# Refining a minibinder against a ParE-like toxin domain

The starting design was a helical minibinder of 93 residues, modelled against a ParE-like toxin domain-containing protein from Enterobacterales. All structures and binding effects described here came from computational prediction, not from laboratory measurement.

Target sequence: MKPVILMPGLQVPRSAPPSCQKKAKEQVRRFRRGERNYKHLHVKGKHAPGRAWMKIDIGTSWRLLSRNSGDDWELLTHERYNNELWK

Starting binder: MSERLRRVYREVAEDLRELVELLKEKDPDREALRRILRRLAFKYARFIRSKALGEGISGLSEEELEDYRDFREWFNRRFSRRKREALRYLRRQ

This is the structural model for those sequences.
């Protein structure tokens, strides 16, 4: 099932609870204001390092992932986020 | 987010991808770069003047205005770096 564009540069799964979607929007806006609410990821395997990969935690069960230095974000369950890191 | 804004977002996102792909080439077609830059500037300028900055627009809710501001922030972040990169290339030759 195709994710929803919740705002420009933020995709969320249709299954994400409304409160989680609201938090995701807020975190992306904070990031765009220059806040350091993210962490760089060190990804092994075929994902080249270069500090392009970033995450923002949304509680314990959700993660925002960017593969392009915060230009675009995808909301993922913690499980799917882990799967993306170990591909 | 409105369907109109989603459509504009997708169109602009495609144009930005085209610009990025052109800039990956060793010797990008200069006329193609100029054309894509003009297209992006026109879409942004036209969209902002008619919708996103509220110029001559009435009836938008605060939520709709926030959506247009989110679009402006996203577009500026994506376009300004790539525009600078393209202009440096075009001026070297």

The binder rested on the target through its N-terminus and helices 1 and 3. Its M1, Y9, F71 and W74 gathered around P8, a target loop residue that follows the strand carrying I5 and M7. Binder R6 and Y9 hydrogen-bonded to the backbone of target I5 and G9, respectively. Along helix 3, E66 and D70 formed salt bridges with R29 on a target helix, while R77, R78, R81 and R82 faced the acidic target loop containing D71 and D72.

Each round mutated the parent sequence, meaning the best design so far, and was judged against it.

## Round 1

The R10→Y/D70→R variant was predicted to be far less able to bind the target, and no reliable pose emerged. In the parent, R10 on helix 1 had only grazed target I5, whereas D70 had packed against target M7 and paired with R29. Reversing that charge would set two arginines against each other, making position 70 the likelier cause.

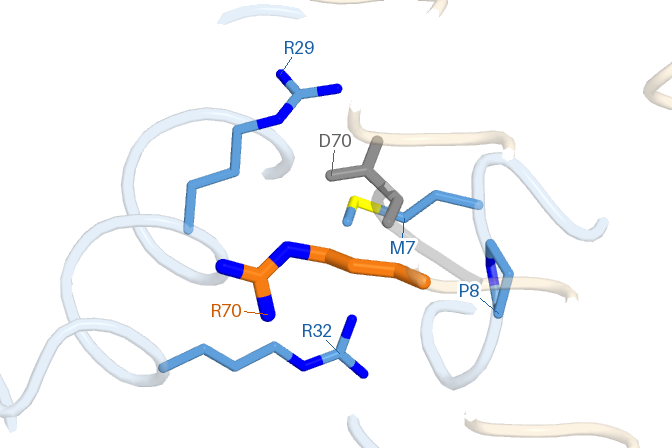
Binder mutation D70→R near target M7, P8, R29 and R32, with the old side chain in gray, the new one in orange and target residues in blue. The close-ups each come from a single predicted structure, whose polar contacts are dashed; some don't hold up in repeat predictions, and the text doesn't count them.

## Round 2

Introduced into the binder, R10→L/D70→Y/E73→Q/W74→F gave a severely compromised predicted affinity. The model could not place this variant with confidence. Tyrosine could not replace the salt bridge from D70, and phenylalanine lacked the indole NH through which W74 had hydrogen-bonded to target D72. E73, like R10, had been peripheral, just brushing target R32.

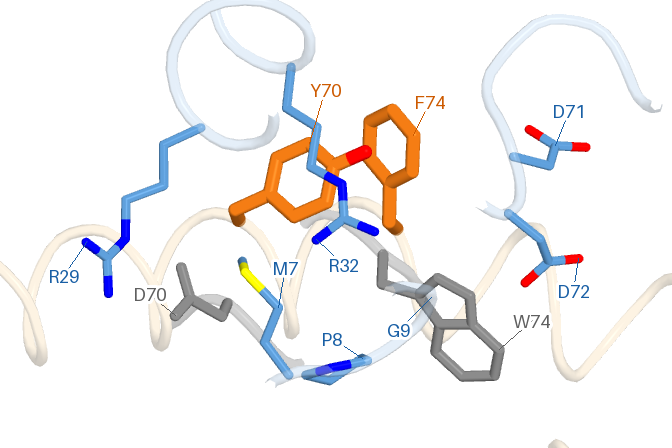
Binder mutations W74→F and D70→Y beside target M7, P8, R29, R32 and D72.

## Round 3

With F71→Y/E73→M, predicted binding weakened sharply, again without a dependable pose. F71 had packed on target P8, where an added hydroxyl may have been hard to accommodate. Methionine also removed a negative charge near target R32. Either could have contributed.

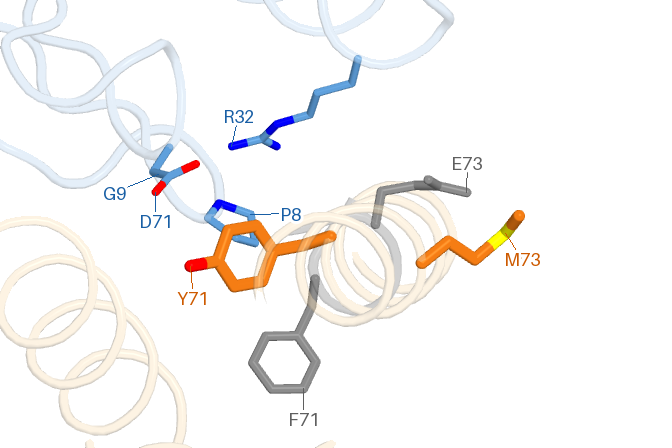
Binder mutations F71→Y and E73→M near target P8, G9, R32 and D71.

## Round 4

The model suggested that R77→Y/R78→H left affinity higher than before. R77 had packed on target F31, hydrogen-bonded to the S69 backbone and paired with D71; Y77 instead lay against target R32. H78 gave up the salt bridge to target D72, but still packed on D71 and hydrogen-bonded to its backbone.

Elsewhere, binder E73 gained a salt bridge with target R33, W74 lost its bond to target D72, and binder K24 approached the like-charged target R51. The new packing and charge pairing apparently outweighed the losses, and this variant became the parent sequence.

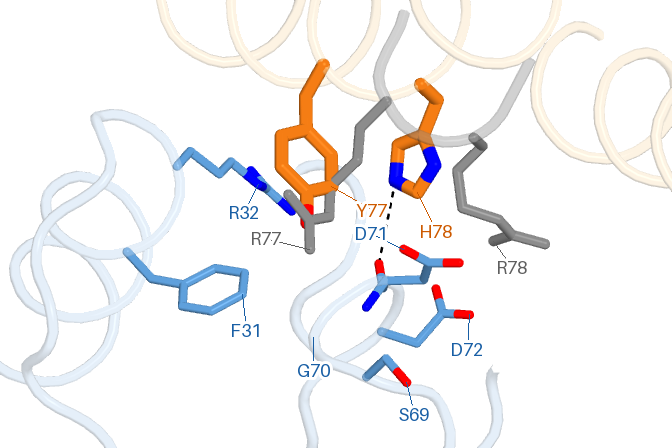
Binder mutations R77→Y and R78→H among target F31, R32, S69, D71 and D72.

## Round 5

The R10→H/R81→F variant was expected to bind much less well, and its placement was uncertain. R10 had offered little contact, but R81 had formed a salt bridge with target D71. A hydrophobic ring is a poor partner for a carboxylate, which may explain the decline, although R10→H was not tested separately.

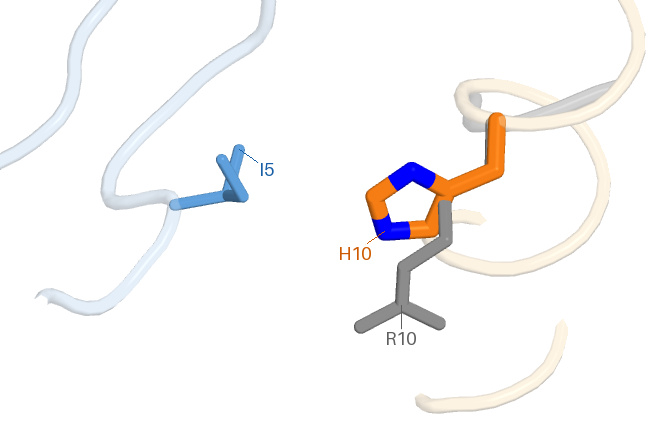
Binder mutation R10→H beside target I5.

## Round 6

Together, L5→V/H78→T/E85→R/L87→E gave an improved predicted affinity. T78 kept the packing on target D71 without the backbone hydrogen bond of H78. Binder positions 5, 85 and 87 made no lasting target contact before or after.

Binder Y77 now also packed on target G70 and hydrogen-bonded to the S69 backbone, E73 packed against target R33, and K24 moved away from target R51. The smaller threonine may have let helix 3 settle more closely, but the distant mutations could also have helped. All four were carried forward.

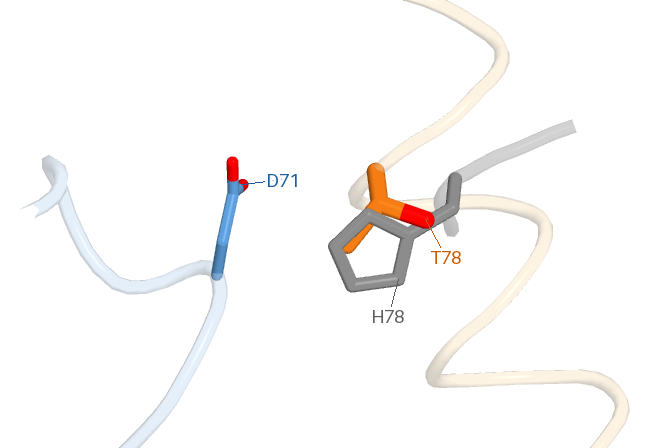
Binder mutation H78→T against target D71.

## Round 7

With E66→W/D70→S/F71→L/R81→A, modelled binding weakened, so the parent sequence was retained. W66 packed on target R29 but could not form a salt bridge, and S70 only skimmed target M7, P8, R29 and R32. A81 no longer reached target D71, while L71 preserved the contact with target P8. Losing three salt bridges, including both to R29, was the most plausible cost.

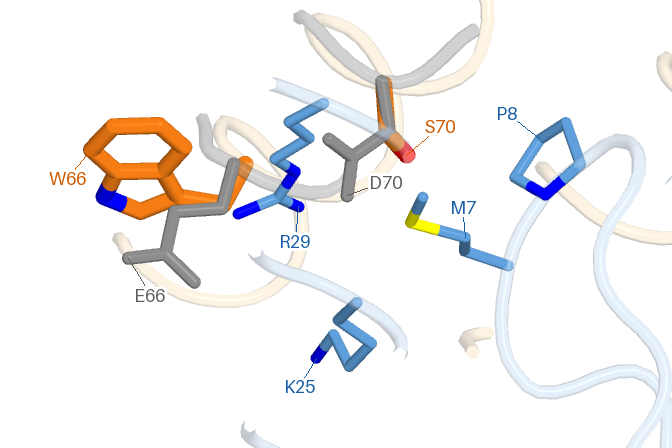
Binder mutations D70→S and E66→W near target M7, P8, K25 and R29.

## Round 8

According to the model, M1→Q/F71→Y/E73→L/R81→A left affinity far lower than before. Q1 made only faint contact with target M7 and P8, Y71 scarcely met P8, and binder Y9 lost its packing on target I5. More polar side chains thus seemed to loosen this nonpolar patch. L73 lay against target R29, R32 and R33 without offsetting their charge, and the salt bridges from binder positions 73 and 81 were both gone.

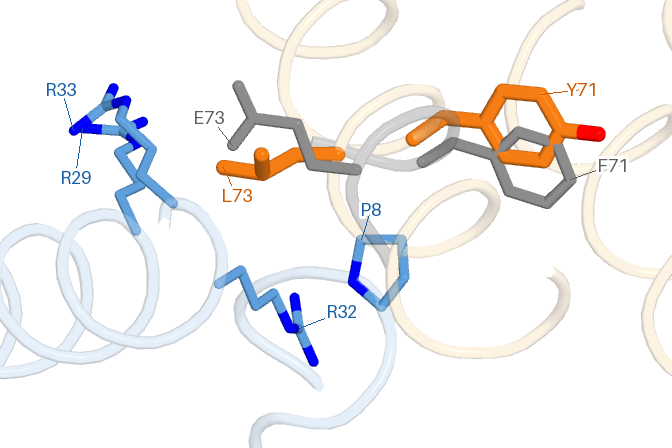
Binder mutations E73→L and F71→Y beside target P8, R29, R32 and R33.

## Round 9

The Y9→I/E73→F variant was predicted to bind far more weakly and adopted no convincing pose. On helix 1, Y9 had combined packing on target I5 and P8 with a hydrogen bond to the G9 backbone, which an isoleucine side chain cannot make. Phenylalanine likewise removed the charge that paired with target R33. Two polar anchors were therefore lost at once.

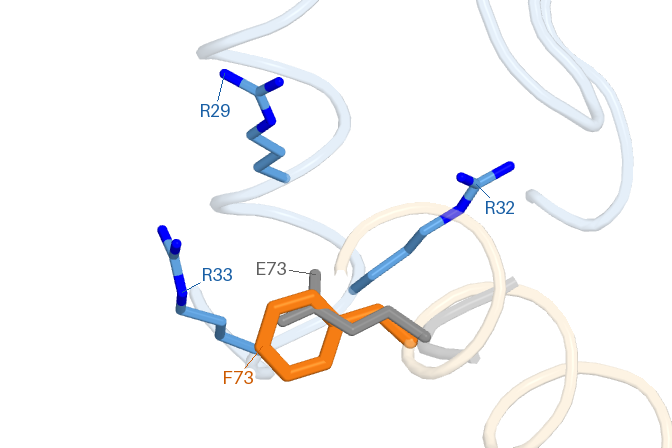
Binder mutation E73→F near target R29, R32 and R33.

## Round 10

Introducing E73→W/Y77→T greatly compromised the computed affinity. Y77 had spanned the target's helix and loop, touching F31, R32, S69, G70 and D71, whereas the short T77 hardly reached D71. W73 packed on target R32 and hydrogen-bonded to its backbone, but abandoned R33. Binder W74 lost R32 and regained its bond to target D72. The new contacts apparently could not replace the broad surface of tyrosine and the charge of glutamate.

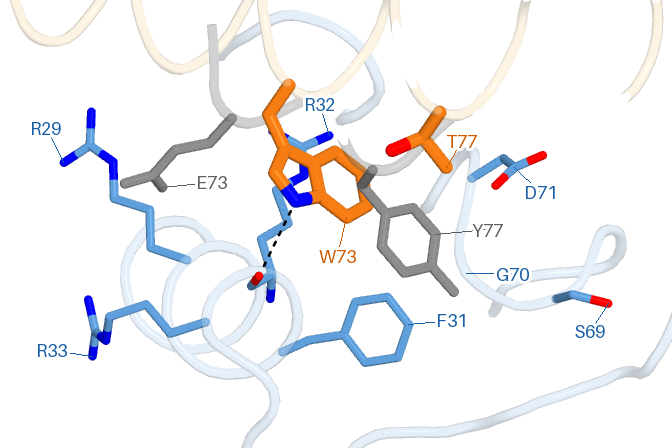
Binder mutations Y77→T and E73→W with target F31, R32, R33, S69, G70 and D71.

## Round 11

With E73→R/Y77→R, predicted binding declined. R77 recovered its original contacts with target F31, S69 and D71, but lacked the tyrosine's packing on R32 and G70. R73 packed on target R32, replacing the salt bridge to R33 with a positive charge in an already basic patch. That mismatch probably contributed, despite added contacts from binder W74 to target G9 and D72.

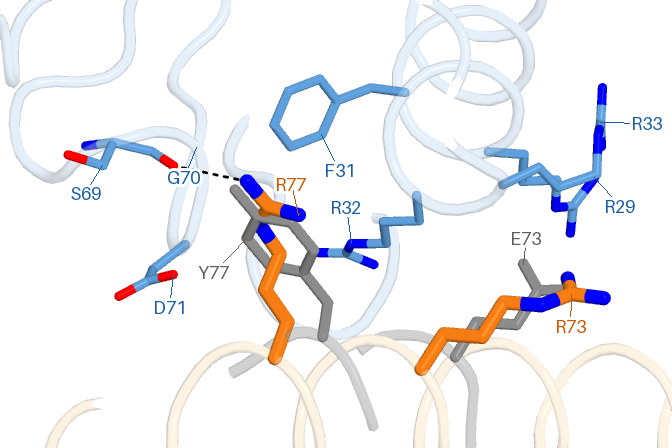
Binder mutations Y77→R and E73→R with target F31, R32, R33, S69 and D71.

## Round 12

The model suggested that D70→K/E73→F/R81→N/R82→Q left affinity much lower, with no trustworthy pose. Every replaced residue had formed a salt bridge: D70 with target R29, E73 with target R33, and R81 and R82 with target D71. The variant presumably lost charge complementarity at both ends of the contact along helix 3.

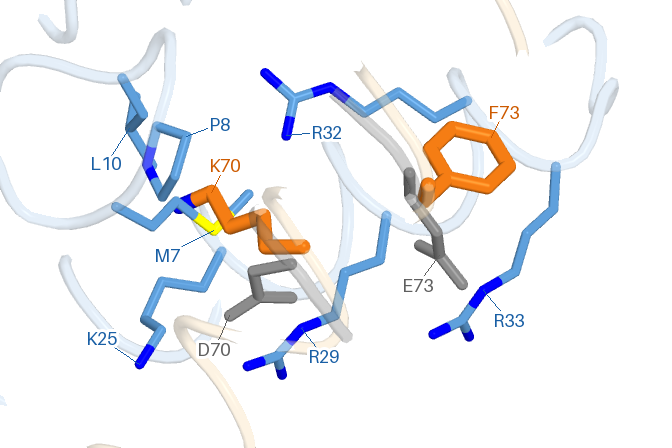
Binder mutations E73→F and D70→K, laid onto the parent's pose, near target M7, K25, R29, R32 and R33.

## Round 13

The E73→K/Y77→W variant was expected to be far less able to bind. W77 kept packing on target F31, G70 and D71, and hydrogen-bonded to D71, but lost the contacts with R32 and the S69 backbone. K73 rested on target R32 and could not pair with R33. A large ring at 77 was evidently insufficient when accompanied by this charge reversal.

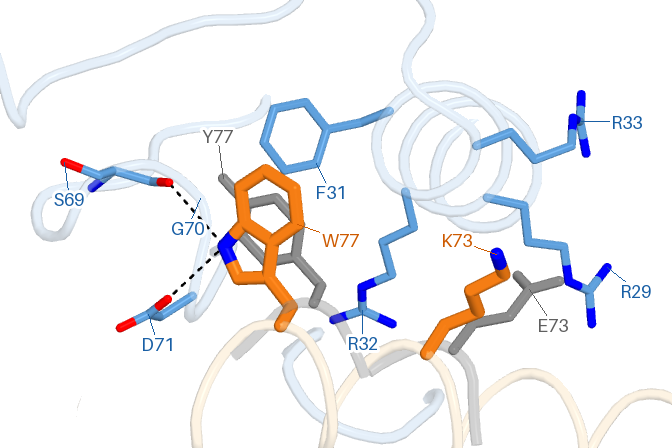
Binder mutations Y77→W and E73→K with target F31, R32, R33, G70 and D71.

## Round 14

Introduced into the binder, R6→Q/F71→L gave an improved predicted affinity, and the variant became the parent sequence. R6 had by now only a glancing contact with target I5, as did Q6. L71 packed on target P8, just as F71 had. Leucine may have fitted the proline more comfortably, or removing a positive charge may have helped, but the contacts did not explain the gain.

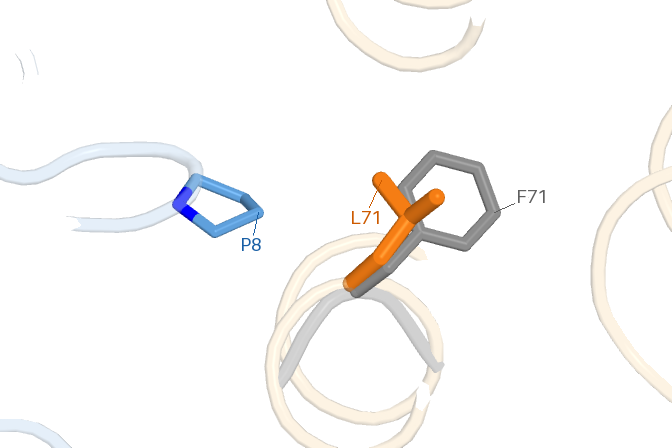
Binder mutation F71→L against target P8.

## Round 15

With D70→E/L71→F, modelled binding weakened greatly. E70 kept the contacts with target M7 and R29 and even added a salt bridge to K25, while F71 still packed on target P8. Nothing in these contacts accounted for the drop. Because earlier parents had tolerated F71, the extra methylene of glutamate was a reasonable suspect, though it was not tested alone.

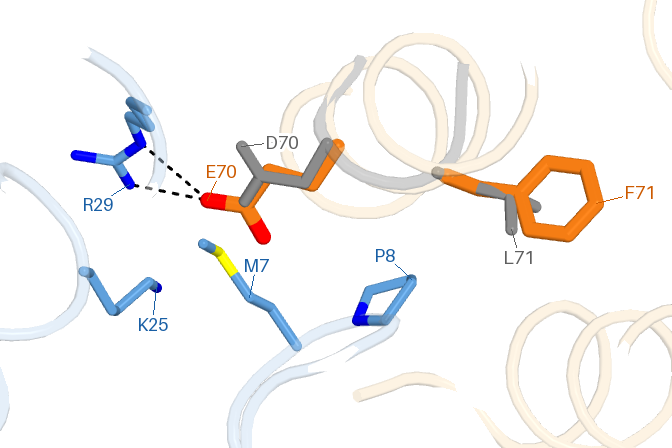
Binder mutations D70→E and L71→F near target M7, P8, K25 and R29.

## Round 16

The model indicated that W74→D/R82→Q left affinity far below that of the parent, and it found no credible pose. W74 had packed on both target P8 and R32, a span too wide for aspartate, whose charge would also lie near the acidic target loop. Glutamine at 82 removed a salt bridge to target D71 as well.

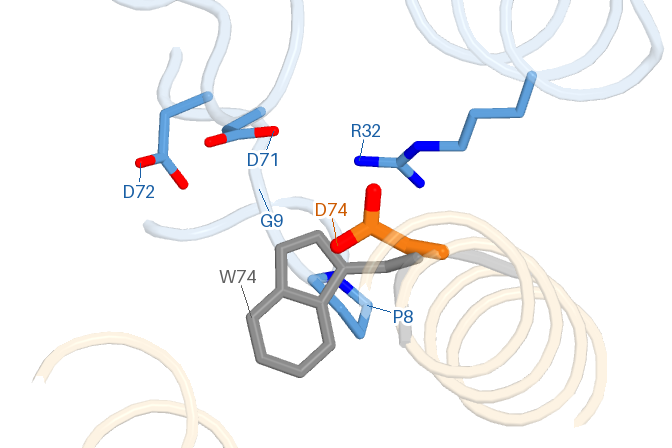
Binder mutation W74→D, laid onto the parent's pose, among target P8, G9, R32, D71 and D72.

## Round 17

The Y9→R/Y77→M variant was predicted to be less able to bind, and the parent sequence stood. R9 still packed on target I5 and P8 but lost the hydrogen bond to G9. M77 held target F31 and R32 but let go of S69, G70 and D71, and binder E73 lost its salt bridge with target R33. Although binder W74 gained contacts with target G9 and D72, the flexible replacements seemed to do only part of each tyrosine's job.

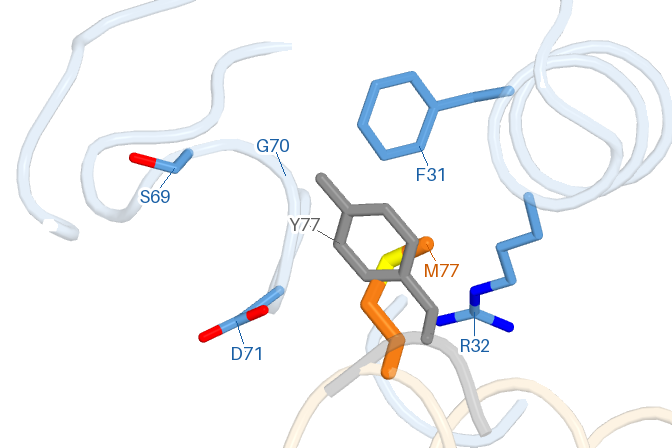
Binder mutation Y77→M near target F31, R32, S69, G70 and D71.

## The resulting design

The best design came from round 14 and carried L5→V/R6→Q/F71→L/R77→Y/R78→T/E85→R/L87→E. It was predicted to bind far better than the starting design, through a confidently modelled interface.

Final binder: MSERVQRVYREVAEDLRELVELLKEKDPDREALRRILRRLAFKYARFIRSKALGEGISGLSEEELEDYRDLREWFNYTFSRRKRRAERYLRRQ

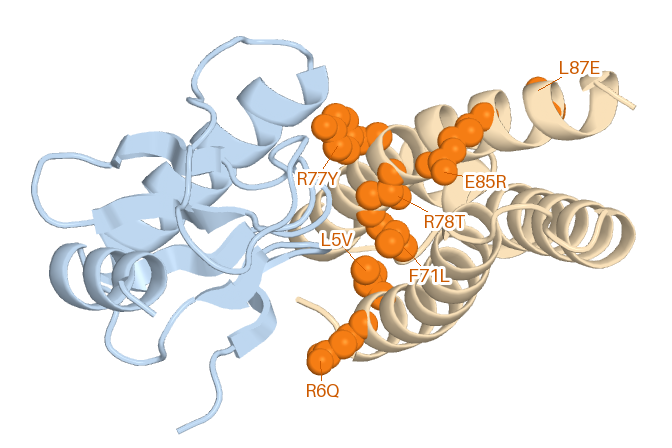
The final complex, with the target in pale blue, the binder in pale orange and side chains that differ from the start as orange spheres.

## What the target wants from a binder

Since mutations always came in groups, preferences at single positions remain inferences. Around target I5, M7 and P8, the predictions favored nonpolar packing from binder M1, Y9, L71 and W74, with Y9 also hydrogen-bonding to the target backbone. At 77 they favored tyrosine, which linked target F31 and R32 to the S69–D71 loop, alongside a compact threonine at 78.

They also favored matched charges along helix 3: binder E66 and D70 opposite target R29, E73 opposite target R33, and R81 and R82 opposite target D71. Every variant that replaced D70 or E73 fared worse, even one that kept an acid at 70. The predictions argued against positive or bulky hydrophobic residues at those two positions, polar substitutions around target P8, smaller residues at 74, and neutral ones at 81 and 82.